# Tuning a minibinder against a carboxymuconolactone decarboxylase-like protein

The target, a bacterial carboxymuconolactone decarboxylase-like domain-containing protein: MPDITSTERRAIGATIRKEVLGTSHTQRNADPHLFDAVFLEFTEDFCWGNIWSRPGLTRSTRSMLNLAMLASLGRWHEFEVHTRGAVNNGVTEEEIAEVLLQAGVYAGIPVAAEALRRAKAVVLELKAKANA

The starting design, a 91-residue minibinder: SENFTEEDAEILREALAYIMSLYESGKLSAAEQFNAAGVYLYAAYKGEDIAALLAESKGWTKEDFKKAAEEMMEDVEENDQEFLDLMGDYI

Computed backbone of the complex, before any changes:
Amino acid sequence: MPDITSTERRAIGATIRKEVLGTSHTQRNADPHLFDAVFLEFTEDFCWGNIWSRPGLTRSTRSMLNLAMLASLGRWHEFEVHTRGAVNNGVTEEEIAEVLLQAGVYAGIPVAAEALRRAKAVVLELKAKANA
Amino acid sequence: SENFTEEDAEILREALAYIMSLYESGKLSAAEQFNAAGVYLYAAYKGEDIAALLAESKGWTKEDFKKAAEEMMEDVEENDQEFLDLMGDYI
Repeated sequence: MPDITSTERRAIGATIRKEVLGTSHTQRNADPHLFDAVFLEFTEDFCWGNIWSRPGLTRSTRSMLNLAMLASLGRWHEFEVHTRGAVNNGVTEEEIAEVLLQAGVYAGIPVAAEALRRAKAVVLELKAKANA
Repeated sequence: SENFTEEDAEILREALAYIMSLYESGKLSAAEQFNAAGVYLYAAYKGEDIAALLAESKGWTKEDFKKAAEEMMEDVEENDQEFLDLMGDYI
């Protein structure tokens, strides 16, 4: 664990969160109020600055792990957020498909079917925005 | 929630800082810290008295935090998809 302050760790985390999830997403909640502000502070510190910053896995690998876990848990809002993040973070559509097929083999075909449908919708949305 | 005030936010920050200090001093692992933080975060989301919870929890052991976190997760999974969705915007 790095020997840095919470303020420094949070600043690192804010940068990583923006780089992984993308500016479009982070701009929507760039100036949260009250509860959301405290929650963002905590997640920038712990989630992004403490865990995502670790060198043991690449960010793209961490994104792919998240997709498999979130699909298997049925956390579909988080799944869609991280599908956008995965694309932004350099994960290819082919890699996303491979991840979700892998998850389907172990978590069940309905999991794979739902996840593939949602991921395809997210990817199409991102392509449409890029062409606008 | 709609009733969450600036005073509530400051108390929640104090609670999360307390948990961070337990982690930094080695009294909690990273996973234990995250779970313990969830207890305060969900209580705050529900509009519960965070100051009272913080005061009580300063006497808690690791096992107390674990039990509280397990109860929180059960309640969230059964009753509060909206909280999970909110969390998902930031993590």

The site is mostly helical. It includes a hydrophobic stretch of the target, made of L34, F35, V38, F39, F42 and F46, along with polar residues such as R17, H25, N29, D36, N50, H77, E78 and H82. The binder lays helices 1 and 2 against the hydrophobic stretch, while helix 5 and the C-terminal residue reach both nonpolar and polar groups.

All structures and binding effects here are computed, and none are measured. Each mutant is built on and compared with the template, meaning the best design so far. Mutations always refer to the binder.

## 1. Q33M

The predicted binding outlook for Q33M is neutral. Q33, in binder helix 2, rests against target F46, and methionine reaches F42 as well. A nonpolar side chain suits these rings, but binder L41 loses touch with F42, so the change may mostly redistribute contacts. The template keeps Q33.

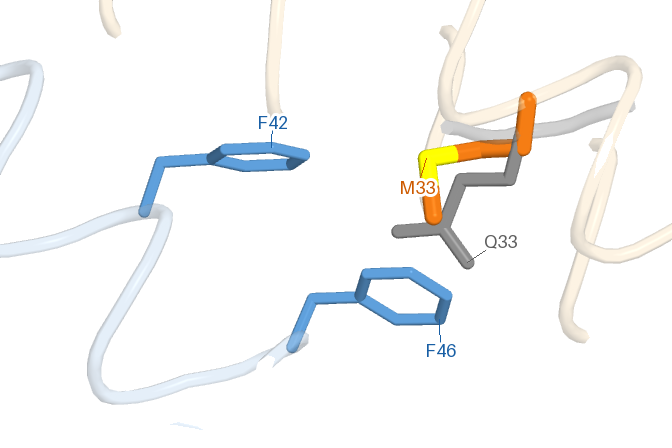
Q33M beside target F42 and F46, with the old side chain in gray, the new one in orange and target residues in blue. The close-ups each come from a single predicted structure, whose polar contacts are dashed; the text counts only contacts that most of the models share.

## 2. F34L

With F34L, the target should be held about as tightly as before, according to the prediction. In helix 2, both phenylalanine and leucine meet target F42 and F46. Binder M20 and Y23 also come into contact with F46, perhaps compensating for the smaller side chain. The mutation is not kept.

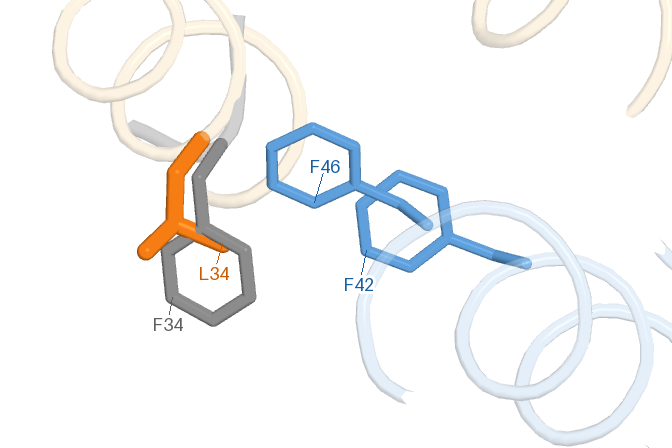
F34L with target F42 and F46.

## 3. L41F/L86F

Against the template, L41F/L86F wins on predicted affinity. Binder L41, in helix 2, touches target F35, F39 and F42, and phenylalanine adds V38. Binder L86, in helix 5, touches only F35, whereas phenylalanine extends to D36 and F39.

The larger rings plausibly fill the space around target F35 and F39 better, outweighing the loss of a salt bridge between binder E24 and target R9. Neither mutation can take the credit alone, and both enter the template.

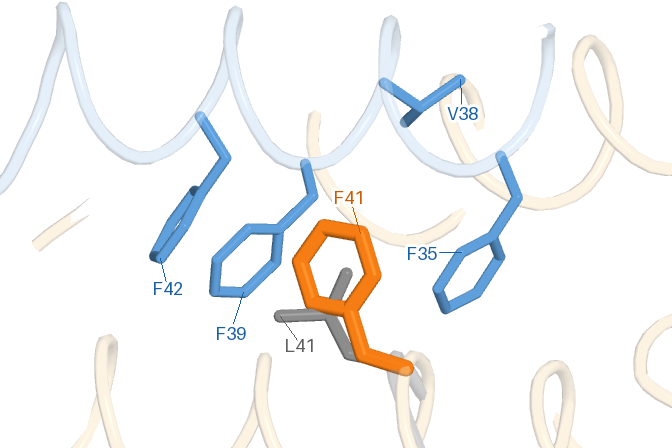
L41F among target F35, V38, F39 and F42.

## 4. Y45M

Y45M reduces predicted target engagement. Binder Y45, in helix 2, lies against target F35, and so does methionine. The contacts don't explain the drop, though a flat, rigid ring may fit F35 better than a flexible chain does. Y45 stays.

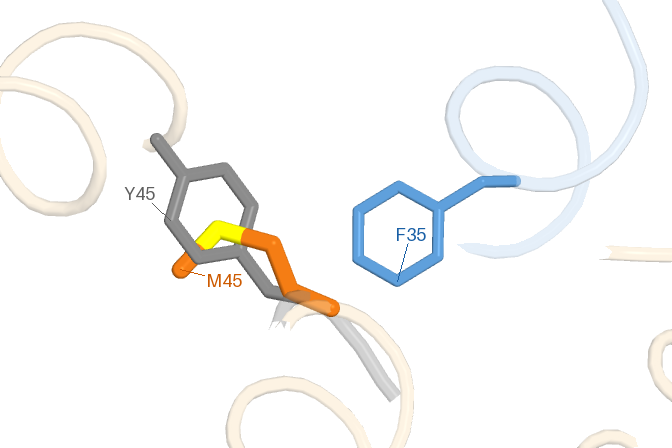
Y45M next to target F35.

## 5. F41Y

For F41Y, the predicted outlook is strongly negative. Tyrosine keeps the contacts that binder F41 makes with target F35, V38, F39 and F42, and even adds hydrogen bonds to the backbone of V38 and F39.

The likely trouble is the hydroxyl's greasy surroundings. Burying a polar group means stripping away its water, and a helical backbone that already has hydrogen-bonding partners may offer little in return. The template retains F41.

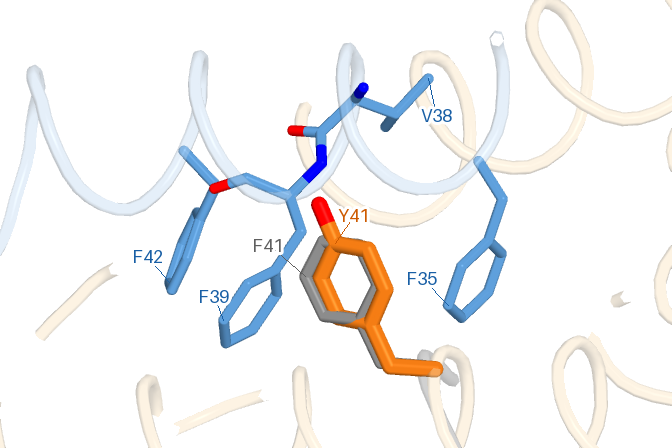
F41Y surrounded by target F35, V38, F39 and F42.

## 6. I91F

If I91F is adopted, the modelled grip on the target stays about the same. The binder's last residue, I91, touches target F39, T43, C47 and E78, and its backbone hydrogen-bonds to H82. Phenylalanine preserves all of this except the E78 contact. The spot seems to accept either hydrophobic shape, and I91 remains.

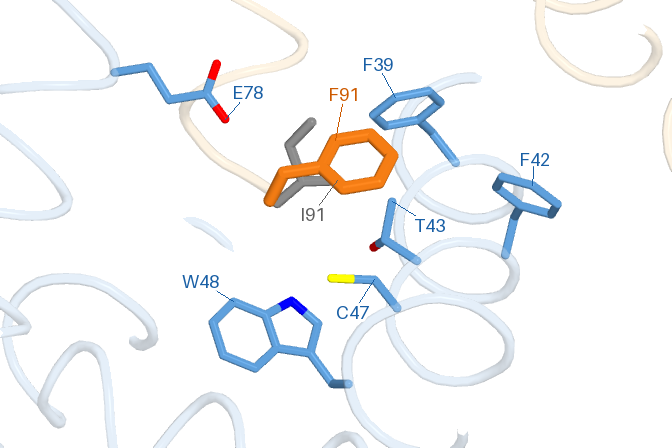
I91F near target F39, F42, T43, C47, W48 and E78.

## 7. F34L/F86M

F34L/F86M loses to the template on predicted affinity. Leucine at binder position 34 still meets target F42 and F46. Methionine at 86 keeps F35 and D36 but no longer reaches F39. Binder D85 also ends up near target E78, a like charge.

Thinner hydrophobic packing and some repulsion could both contribute, but this mutant cannot separate the two mutations. Neither is carried forward.

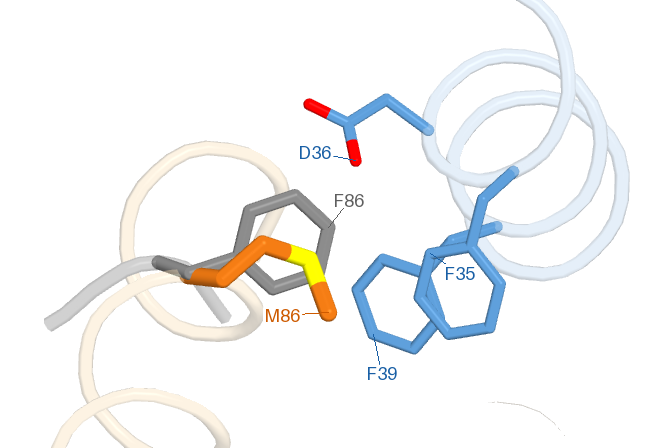
F86M with target F35, D36 and F39.

## 8. F34L

On the current template, F34L alone lowers predicted engagement. Leucine again contacts target F42 and F46. Binder I91 loses E78, but that contact also vanished in mutant 6 without an evident cost, so the contacts leave the result unexplained.

The same mutation was neutral before L41F/L86F, which suggests that its effect depends on the surrounding packing. It may also account for the drop in mutant 7, leaving the effect of F86M uncertain. F34 stays.

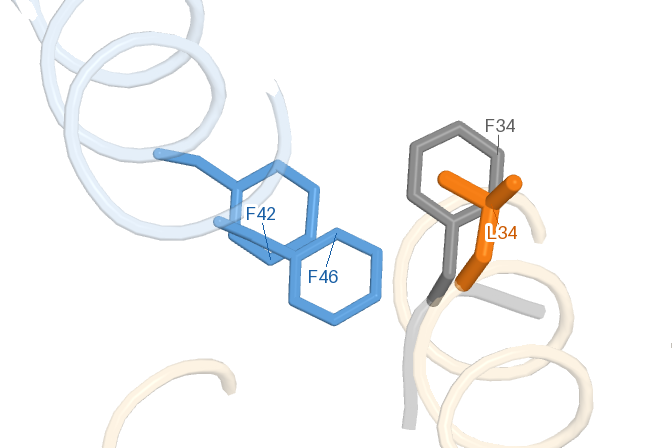
F34L against target F42 and F46.

## 9. Y23N/A30V

The computed outlook for Y23N/A30V is neutral. Binder Y23, in helix 1, only grazes target N50 in this template, and asparagine makes no lasting contact with the target. In helix 2, valine at position 30 touches target F46 just as alanine does. Little seems to be lost or gained, and the template is unchanged.

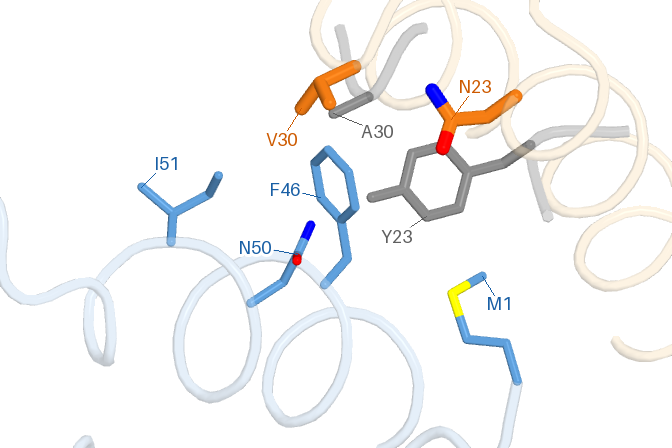
A30V and Y23N with target M1, F46, N50 and I51.

## 10. E6L/F83L

With E6L/F83L, the target is expected to be held more weakly. Binder position 6, in helix 1, touches target L34 as either glutamate or leucine. In helix 5, F83 brushes target F35, while leucine has no consistent partner on the target.

Binder Y90 also loses its hydrogen bond to target D36. Shrinking residue 83 might unsettle helix 5, but either mutation could be responsible. Both are dropped.

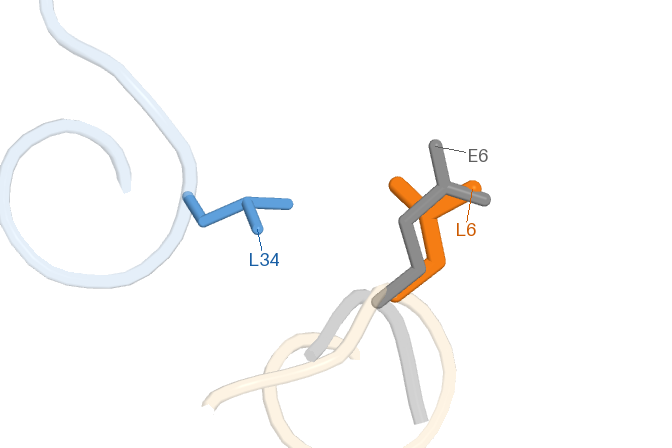
E6L beside target L34.

## 11. L12F/M20F

L12F/M20F loses heavily on predicted affinity. Both positions lie in binder helix 1. L12 contacts target F35 and V38, but phenylalanine keeps only V38. Position 20 stays marginal, exchanging faint contacts with target R9 and D45 for faint ones with R9 and F46.

These small shifts hardly explain so large a drop. One or both rings may be too bulky to let helix 1 sit well. The template keeps L12 and M20.

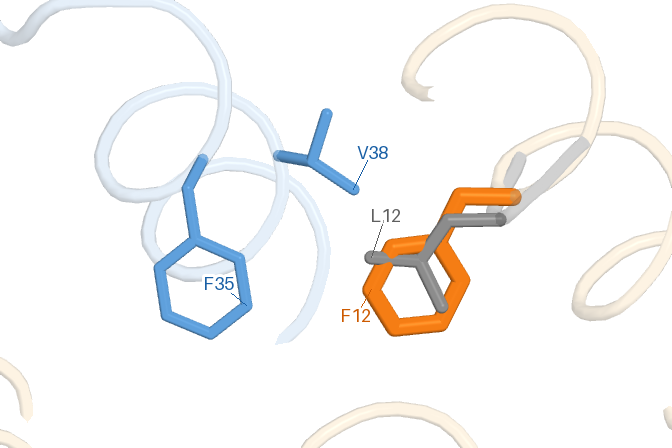
L12F near target F35 and V38.

## 12. D89E

D89E leaves predicted engagement comparable to the template's. Binder D89, in helix 5, hydrogen-bonds through its backbone to target R17 and H25, and also bonds to H77. Glutamate preserves these bonds and adds one to N29, while giving up the packing against H77. Either acid appears to suit this polar patch, and D89 is retained.

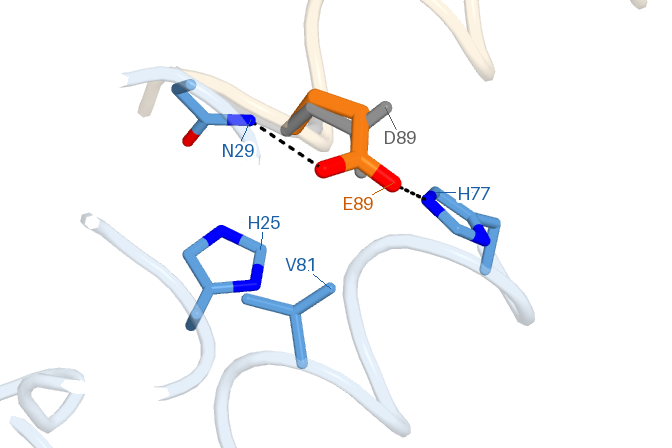
D89E among target H25, N29, H77 and V81.

## 13. I91D

The modelled outlook for I91D is negative. The binder's backbone hydrogen bond to target H82 survives, but isoleucine's packing with F39, T43, C47 and E78 disappears. Aspartate also puts a negative charge close to E78. Since phenylalanine was tolerated here, the likely requirement is a nonpolar side chain. I91 stays.

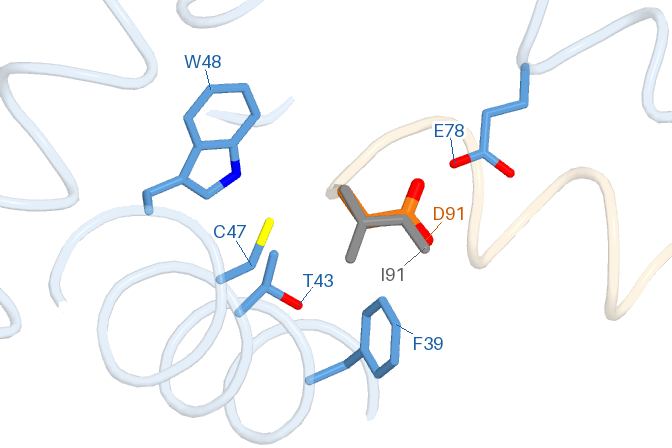
I91D with target F39, T43, C47, W48 and E78.

## 14. G88P

Adopting G88P is predicted to loosen the hold on the target. Binder G88, in helix 5, only skims target E78 and V81, whereas proline sits against H77 and E78. Its neighbors pay a price, with binder D85 losing its packing against H77 and F86 losing D36.

Proline restricts the backbone and has no amide hydrogen, so it may distort this end of the helix. G88 is kept.

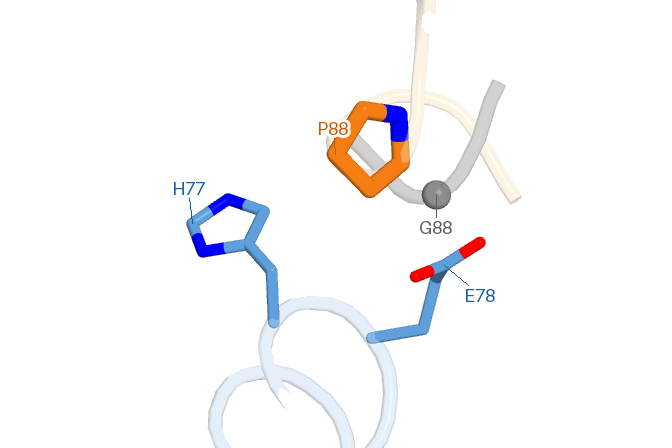
G88P next to target H77 and E78.

## 15. L12I

L12I ties with the template on predicted affinity. Isoleucine in binder helix 1 keeps target V38 and loses F35, while nearby binder A9 picks up target L34.

Phenylalanine at position 12 lost the same F35 contact, so that loss alone is unlikely to explain mutant 11. Bulk at position 12, at 20 or at both remains a plausible cause. The template keeps L12.

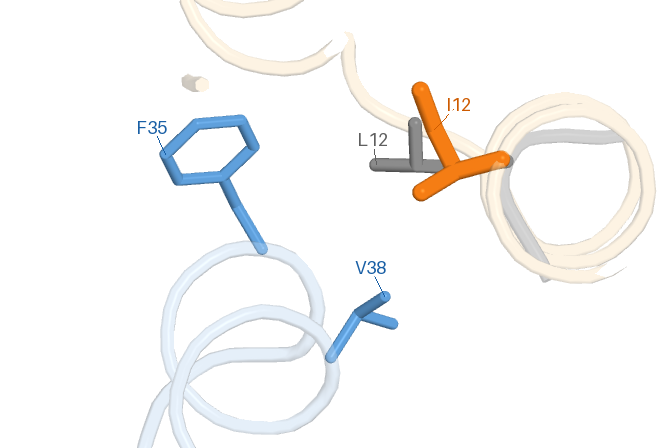
L12I beside target F35 and V38.

## 16. A30Y

A30Y improves predicted target engagement. Alanine in binder helix 2 touches only target F46. Tyrosine spreads across F46, N50 and I51, and hydrogen-bonds to N50 and to the backbone of F46.

Valine, tried alongside Y23N, reached no new partner, so length and a polar tip probably matter. Unlike position 41, this spot lies where the hydrophobic stretch meets polar surface, a natural home for a ring with a hydroxyl. A30Y joins the template.

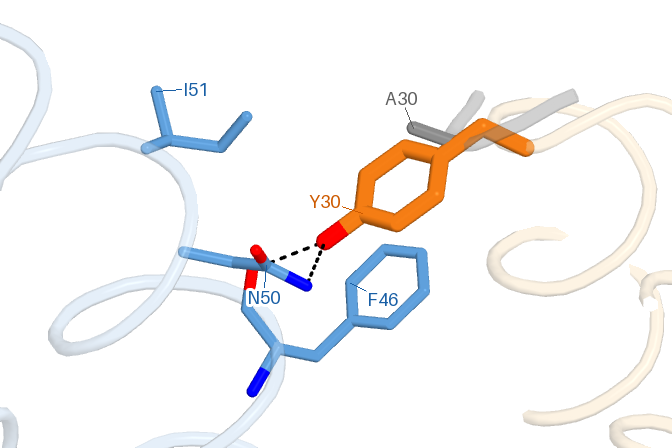
A30Y with target F46, N50 and I51.

## 17. Y90S

For Y90S, the predicted outlook is negative. Binder Y90, in helix 5, nestles against target N29, F39 and L40 and hydrogen-bonds to D36. Serine keeps F39 and the backbone bonds to R17 and W48, and it gains T43, but it loses N29, L40 and D36. It is probably too short to replace either the ring's packing or the hydroxyl's reach. Y90 stays.

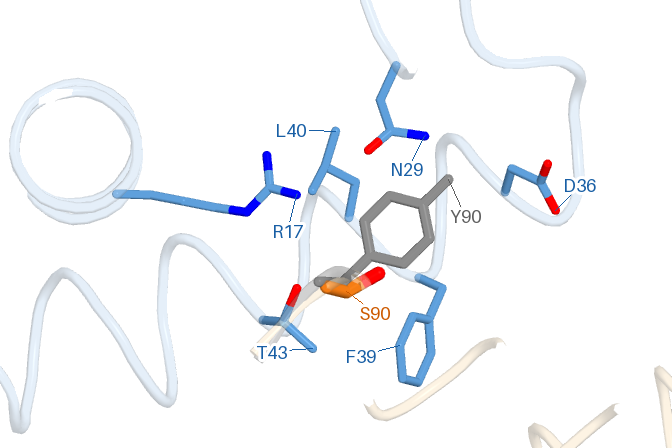
Y90S among target R17, N29, D36, F39, L40 and T43.

## The final design

The best design overall carries A30Y/L41F/L86F. It is predicted to bind far better than the starting design, with a confidently modelled interface.

Final sequence: SENFTEEDAEILREALAYIMSLYESGKLSYAEQFNAAGVYFYAAYKGEDIAALLAESKGWTKEDFKKAAEEMMEDVEENDQEFLDFMGDYI

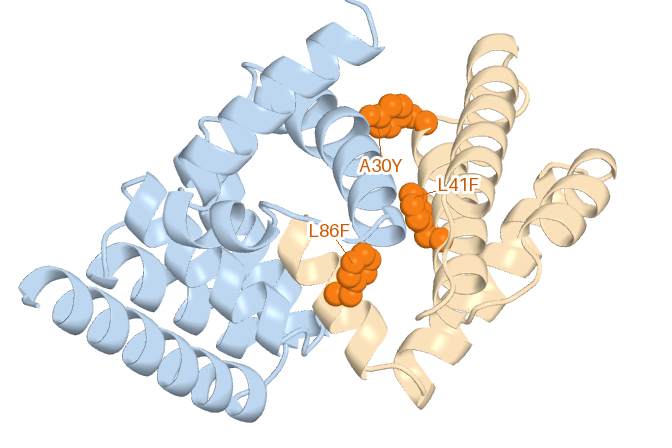
The whole final complex, with the target in pale blue, the binder in pale orange and the side chains that differ from the start as orange spheres.

## What this target wants from a binder

The predictions favor aromatic side chains over the target's hydrophobic stretch. Binder F41 and F86, which improved the prediction as a pair, cover target F35 and F39. Binder Y45 backs them up at F35, and F34 covers F42 and F46. Tyrosine is favored at binder positions 30 and 90, where its ring can pack while its hydroxyl finds a polar partner, target N50 or D36 respectively.

Elsewhere the models allow some choice. Binder position 91 takes isoleucine or phenylalanine, 89 takes either acid, 12 takes leucine or isoleucine, and 33 accepted methionine in the starting design.

The predictions argue most strongly against a hydroxyl at binder position 41 and against phenylalanines at 12 and 20 together. They also disfavor aspartate at 91 near target E78, proline at 88, the E6L/F83L pair, and giving up the rings at 45, at 90 or, once F41 and F86 are present, at 34. Added contacts alone do not guarantee better predicted binding, so each side chain's size and polarity should match the patch it faces.